A phenylalanine juts from a strand of the target, a DUF1330 domain-containing protein from Alphaproteobacteria, into a greasy patch bordered by a helix. A 64-residue minibinder starts out lying across it. Nothing here was measured in a lab: the structures are predictions, and each effect is judged from the modelled interface.

Target: MSTSPERQGAVAERIEKLIAAYGEGEGRPSRAQWQALAALPEEAPVTLLNFFKFRAEARYGTGSGEAPCTGAEAFSRYAAVSAPALERAGGHFKLLAPFGGSFIGADEDWDFVAAGSYPGRNAVLALFEDEDYRRCYVHRVAACERQKVFFCPA

Starting binder: SEALRALDRVMEALERIARETVRNGPEDDPEANRLLDLVFVGMMAVMAAKDVVSRLERRARGGQ

Co-folded model of the target and the binder:
């Protein structure tokens, strides 16, 4: 027995709270995507590989009060808050670079790549549970025309 | 433009710092991680600045 029912129930409850707080899709993990991350062994390190395409104009919701700005400007607001939050959760950047292009496969169009390493899947949950991170996430959504985030054990 | 080229050079310098810091720093070094956090913010600021400079330069040409 590698994982107790109580620990599995606790993780499921955390995920339900995160879904309620963030919603699903449109730059946010789906229920299935949260569940896939949670299926990793608790102690396995995990790396999130993030690919971002920024909007020309940031898209905040009507009535947000945010002055018009570019996607990159909105993302810099997110970056200023999220980087300390990532460190508090135990994460570390392993790659920060502009997108260089597709080497094999279909051409893809991205602007920026970031890789974050975490000691385990629970650190990723803790990041999204961080109150500052939760509040600034709206800037990431407003900034991005597209994003893809992959996770892998390492 | 000279401004865009200068911002490109700033981005290249930040890229070098990020590569060197990841390659040379231990994974749990708090100072190396702090530097990467600041470099991340810096890279995003440069990208934002390039967008704004491009818009200002287009307006100056269209206004002449």
């Amino acid at each position: 027995m590698s994982t107790s029912p109580e620990r599995q129930g606790a993780v499921a409850e955390r995920i339900e709270k995160l879904i309620a707080a963030y919603g699903e899709g449109e730059g946010r993990p789906s229920r299935a995507q949260w569940q896939a991350l949670a299926a990793l062994p608790e102690e396995a390190p995990v790396t999130l590989l993030n690919f971002f395409k920024f909007r020309a104009e940031a898209r905040y919701g009507t009535g947000s009060g945010e002055a018009p700005c570019t996607g990159a400007e909105a993302f810099s607001r997110y970056a200023a808050v999220s980087a300390p939050a990532l460190e508090r959760a135990g994460g570390h950047f392993k790659l920060l670079a502009p997108f260089g292009g597709s080497f094999i496969g279909a051409d893809e169009d991205w602007d920026f790549v970031a890789a974050g390493s975490y000691p385990g899947r629970n650190a990723v949950l803790a990041l999204f549970e961080d109150e500052d991170y939760r509040r600034c996430y709206v800037h990431r959504v407003a900034a991005c025309e597209r994003q893809k985030v992959f996770f892998c054990p390492a | 433009s000279e401004a865009l080229r200068a911002l490109d050079r700033v981005m290249e310098a930040l890229e070098r710092i990020a590569r060197e810091t990841v390659r040379n720093g231990p994974e749990d070094d708090p100072e190396a991680n702090r530097l990467l956090d600041l470099v991340f913010v810096g890279m995003m600021a440069v990208m934002a600045a390039k967008d704004v400079v491009s818009r200002l330069e287009r307006r100056a040409r269209g206004g002449q």

That phenylalanine is the target's F112, and the binder's second helix covers it. Each variant is compared with the parent sequence, the best design so far. Mutations always refer to the binder.

What do M43Q, A48M and D51H do together? They are predicted to be strongly deleterious. In the parent, M43 rests on the target's L96 and F112, A48 on A72 and E73, and D51 on T70. The variant has no reliable docked structure, so lost hydrophobic contact at 43 and crowding at 48 are only possibilities.

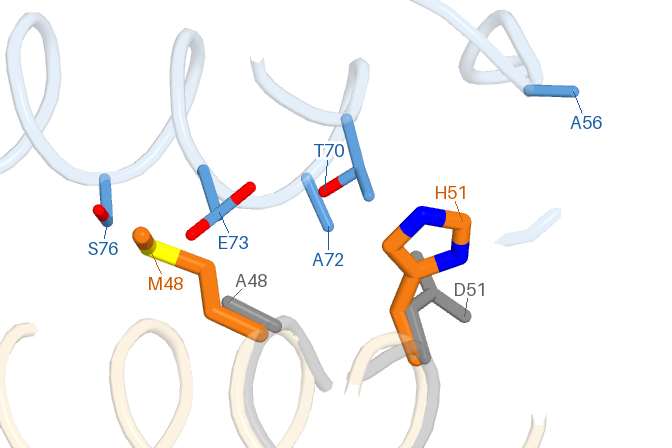
A48M and D51H overlaid on the parent's pose near target T70, A72 and E73, with old side chains gray, new ones orange and target residues blue. Each close-up shows one of several predicted models, with close polar atoms joined by dashes; the text counts only contacts that most of the models share.

How about M44K with R55K? This pair is computed to be highly unfavorable, and the model cannot place it. M44 normally lies against the target's F54, F75, S76 and F112, a mostly aromatic setting that probably suits a charge poorly. Lysine at 55 may also fail to reproduce arginine's salt bridge to target E57 and hydrogen bond to the A56 backbone.

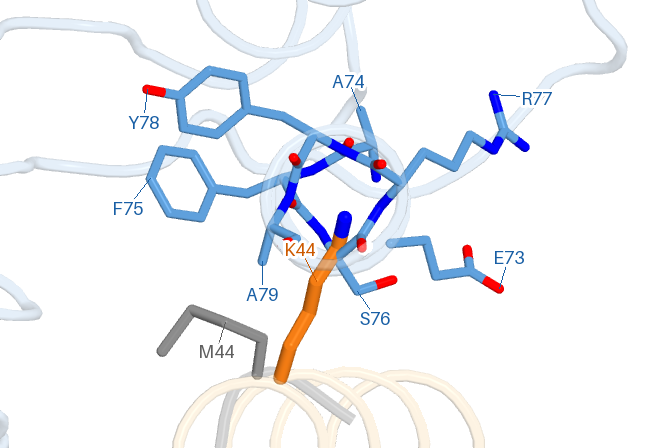
M44K overlaid on the parent's pose beside target F75, S76 and A79.

Can the second helix take F40Y and M47K? Binding is predicted to be much weaker, with no dependable pose. F40 sits among the target's F75, A79, F93, L96 and F112, while M47 touches F54, D111 and F112. Both mutations bring polar groups to largely nonpolar surroundings, which could be costly.

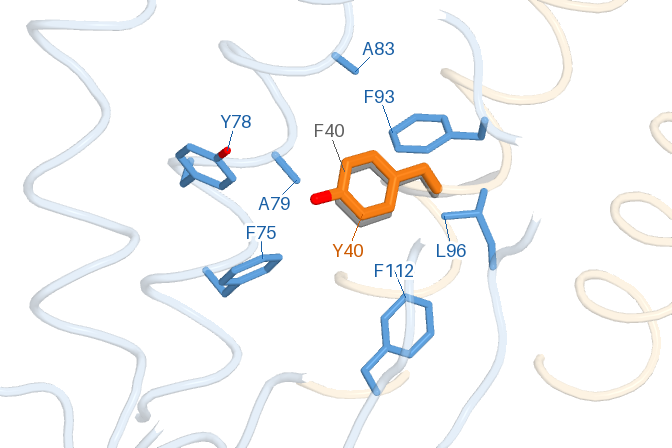
F40Y with target F75, A79, F93, L96 and F112.

What happens with M11Y, M43R and A48V? They are expected to hurt badly. M11, on the first helix, ordinarily leans on target P98. With the docking uncertain, blame is hard to assign, though arginine seems ill suited to M43's place against L96 and F112.

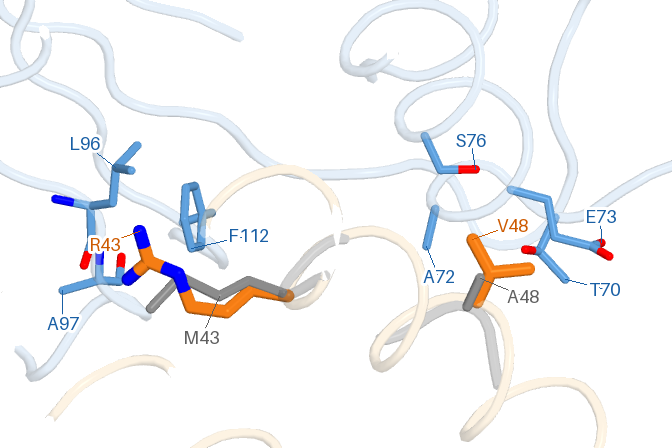
A48V and M43R overlaid on the parent's pose near target A72, E73, L96 and F112.

And if F40Y is paired with A48E? The result is predicted to be deleterious, and no convincing complex forms. Tyrosine again adds a hydroxyl to the hydrophobic patch, and glutamate at 48 could repel the target's E73.

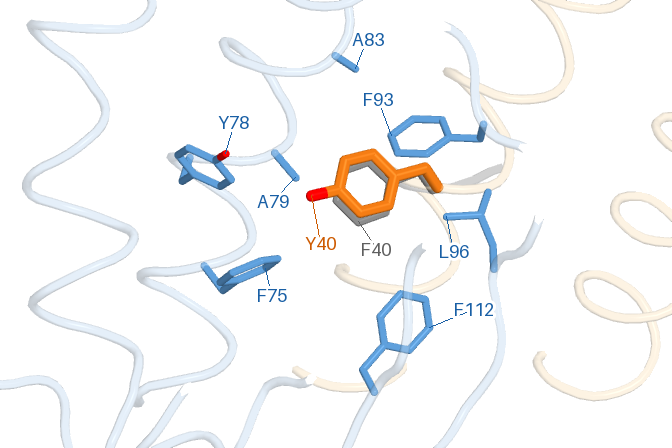
F40Y beside target F75, Y78, A79 and F93.

Where do D37P, F40V and M43R lead? To a variant predicted to bind far more weakly, with its placement unresolved. D37 had touched target A83, and proline there may distort the helix. Valine and arginine would also strip away much of the nonpolar cover over L96 and F112.

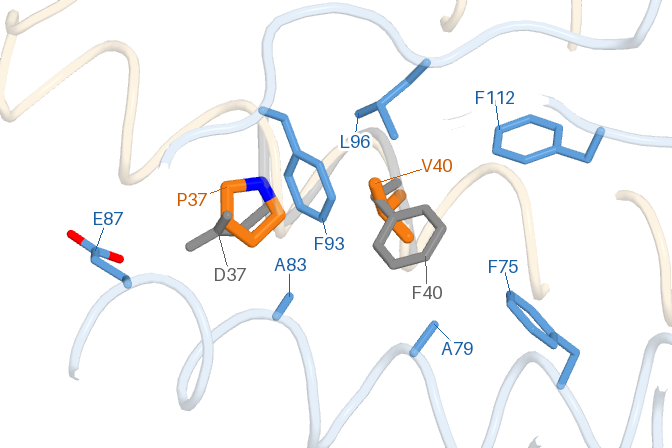
F40V and D37P overlaid on the parent's pose near target F75, A83, E87 and F93.

What is the effect of A18W, P30Y and A48W? It is computed to be very unfavorable. In the parent, A18 only grazes target L96 and P30 only grazes E87, while A48 fits against A72 and E73. The model settles on no pose, perhaps because tryptophan needs more room than alanine leaves.

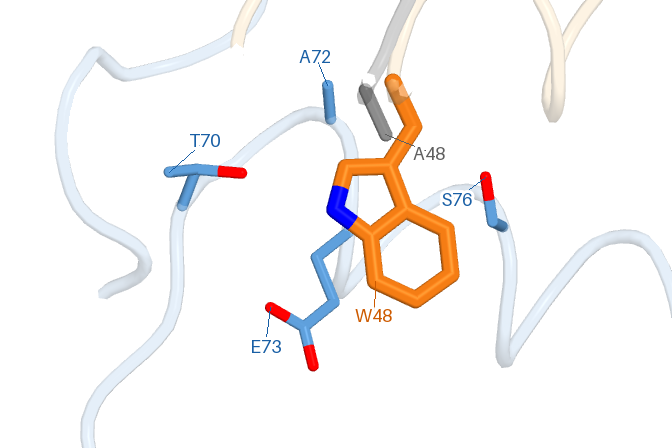
A48W with target T70, A72, E73 and S76.

How do D37N and D51A fare? They are predicted to be beneficial, and this variant becomes the parent sequence. N37 keeps the contact with target A83 without placing a negative charge near E87, and A51 still touches T70. The binder's V41 loses its contact with A79, and M44 with F54. Relief of repulsion is a plausible explanation, although neither mutation is tested alone.

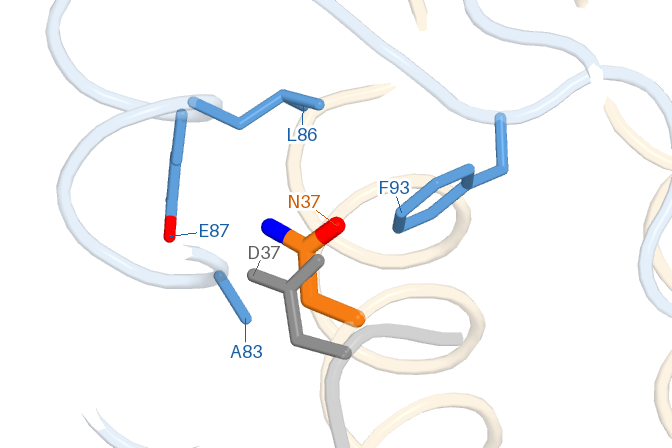
D37N beside target A83, L86, E87 and F93.

What about E15V, V22L and M44Q? The variant is predicted to bind more tightly, so all three are carried forward. Where E15 lay against target P98, V15 only brushes it and L96. L22 stays on K94, and Q44 keeps methionine's contacts with F75, S76, A79 and F112. These contacts do not explain the gain, but they suggest that a neutral polar side chain can fit at 44.

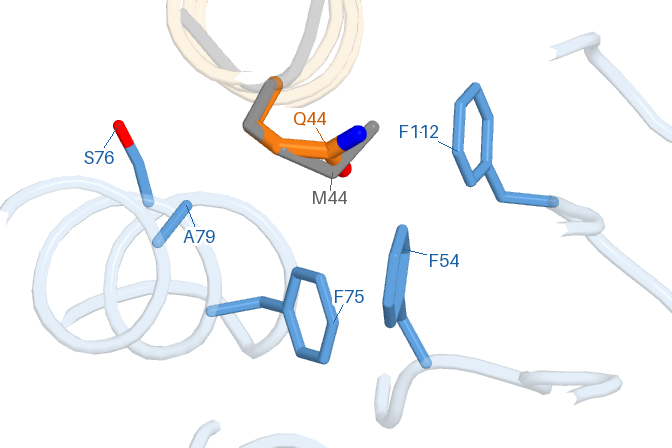
M44Q among target F54, F75, S76, A79 and F112.

What comes of M11I, E27P and N37F? They are expected to hurt. I11 still meets target P98, and P27, in the binder's loop, loses a faint touch on K94. F37 spreads across A83, L86, E87, G91 and F93, but gives up the hydrogen bond N37 makes to E87 in this parent. Wider contact is evidently no guarantee of a better prediction.

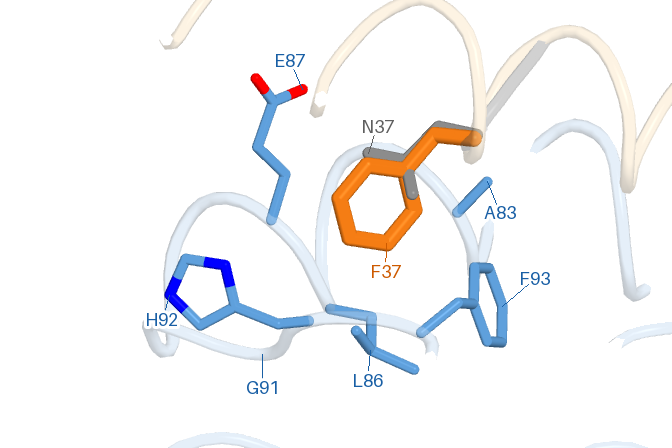
N37F with target A83, L86, E87, G91 and F93.

How does the design respond to V15I, N33D and L36Q? The set is predicted to be strongly deleterious. I15 sits more firmly on target P98, but D33 loses N33's hydrogen bond and close contact with H92. Q36, like the leucine before it, just skims F93 and L96. The lost bond, or a new acid near target E87, may be responsible.

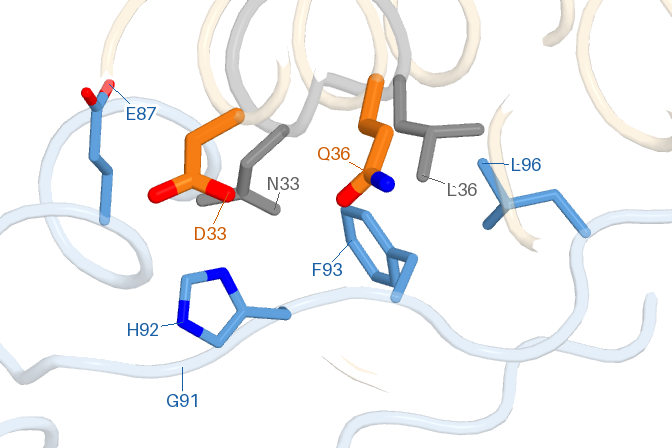
N33D and L36Q near target E87, H92, F93 and L96.

What follows from N33F, F40L and V52M? Much weaker predicted binding, and no trustworthy pose. Phenylalanine cannot make N33's hydrogen bond to target H92, leucine may underfill the space around F40, and methionine adds length where V52 meets E73.

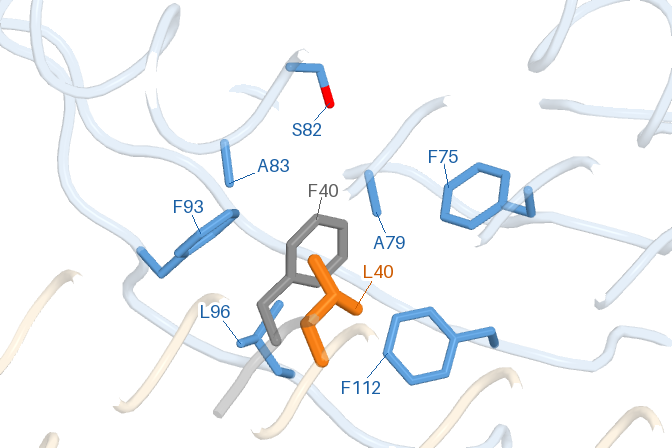
F40L with target F75, A79, F93, L96 and F112.

What if F40V comes with M47F? The combination is computed to be highly unfavorable. V40 retains the target's F93, L96 and F112 but no longer reaches F75 or A79. F47 adds P98 and F112 to methionine's contacts, while V52 comes away from E73. An extra ring at 47 apparently does not replace one at 40.

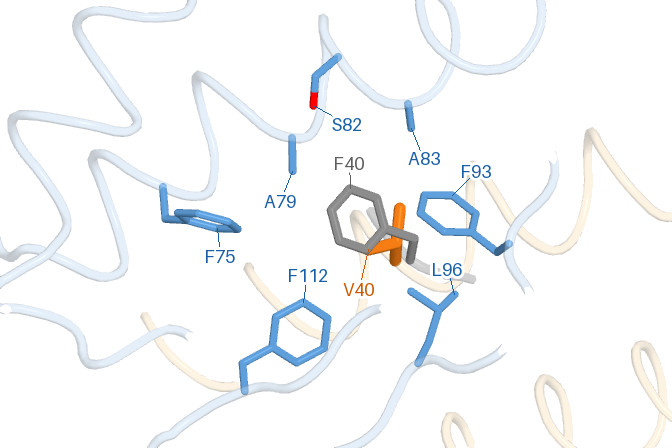
F40V with target F75, A79, F93, L96 and F112.

What do G25Y, E31L and Q44M bring? They are expected to help, and the variant takes over as the parent sequence. Positions 25 and 31 make no lasting target contact before or after, and the restored M44 touches the same residues as glutamine. Elsewhere, the binder's E27 gains a hydrogen bond to target H92, while N37 loses its bond to E87. Methionine may suit the aromatic patch better, or the other mutations may reshape the loop region.

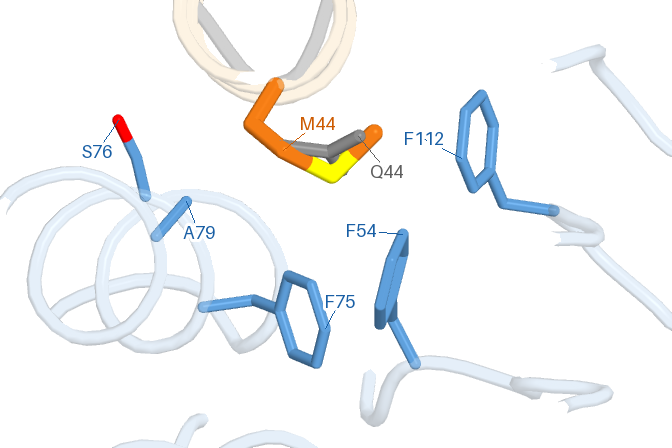
Q44M among target F54, F75, S76, A79 and F112.

How does the helix handle R34P, L36Y and F40L? The effect is predicted to be severely deleterious, and the model finds no clear docking. Proline rules out R34's salt bridge to target E87 and may bend the helix. Tyrosine enlarges the side chain resting on F93, and leucine again removes the ring at 40.

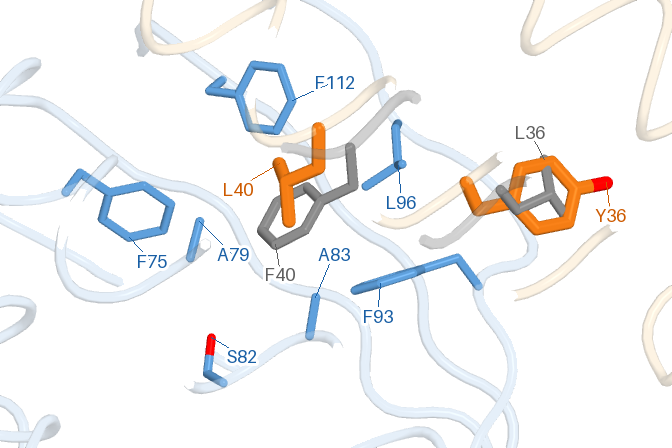
F40L and L36Y near target F75, A79, F93 and L96.

And M11F, E27N and A48G? This variant is predicted to bind more weakly. F11 reaches target F112 as well as P98, but N27 trades glutamate's hydrogen bonds to H92 and S117 for a backbone bond to H92. G48 hardly meets A72 and E73, and the binder's R34 loses its salt bridge to E87. These losses probably outweigh the added contact.

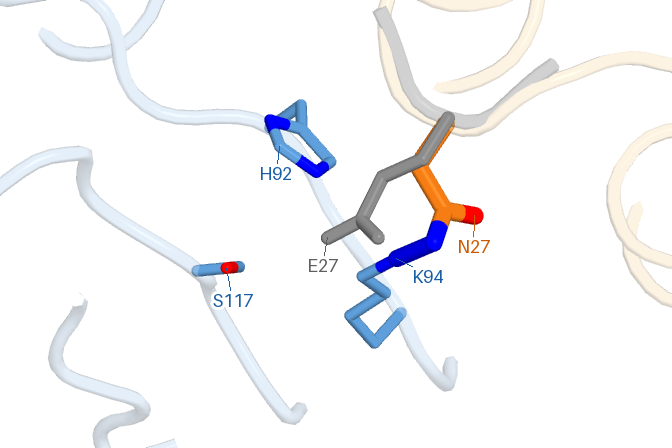
E27N beside target H92, K94 and S117.

The best design overall carries E15V, V22L, G25Y, E31L, D37N and D51A, with methionine back at 44. It is predicted to bind much more tightly than the start, and its interface is modelled with confidence.

Final binder: SEALRALDRVMEALVRIARETLRNYPEDDPLANRLLNLVFVGMMAVMAAKAVVSRLERRARGGQ

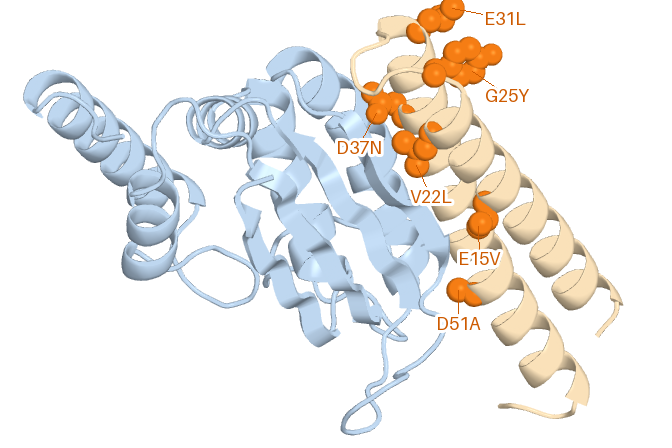
The final complex, with the target pale blue, the binder pale orange and side chains that differ from the start as orange spheres.

So what does this target want? Since mutations came in groups, each preference is an inference. The predictions favor a hydrophobic stripe on the binder's second helix: F40 among the target's F75, A79, F93, L96 and F112, followed by methionines at 43, 44 and 47. Glutamine is also tolerated at 44. Alanine suits 48, against target A72 and E73, and every replacement there, larger or smaller, belongs to a variant predicted to be worse.

Around that core, the predictions favor the binder's E27 hydrogen bonding to target H92 and S117, N33 against H92, and neutral N37 on A83. The binder's R34 and R55 pair with target E87 and E57, while M11 and L22 cover P98 and K94. The models argue against replacing F40, putting positive charges in the stripe, adding proline at 34 or 37, and bringing acids close to the target's E73 or E87.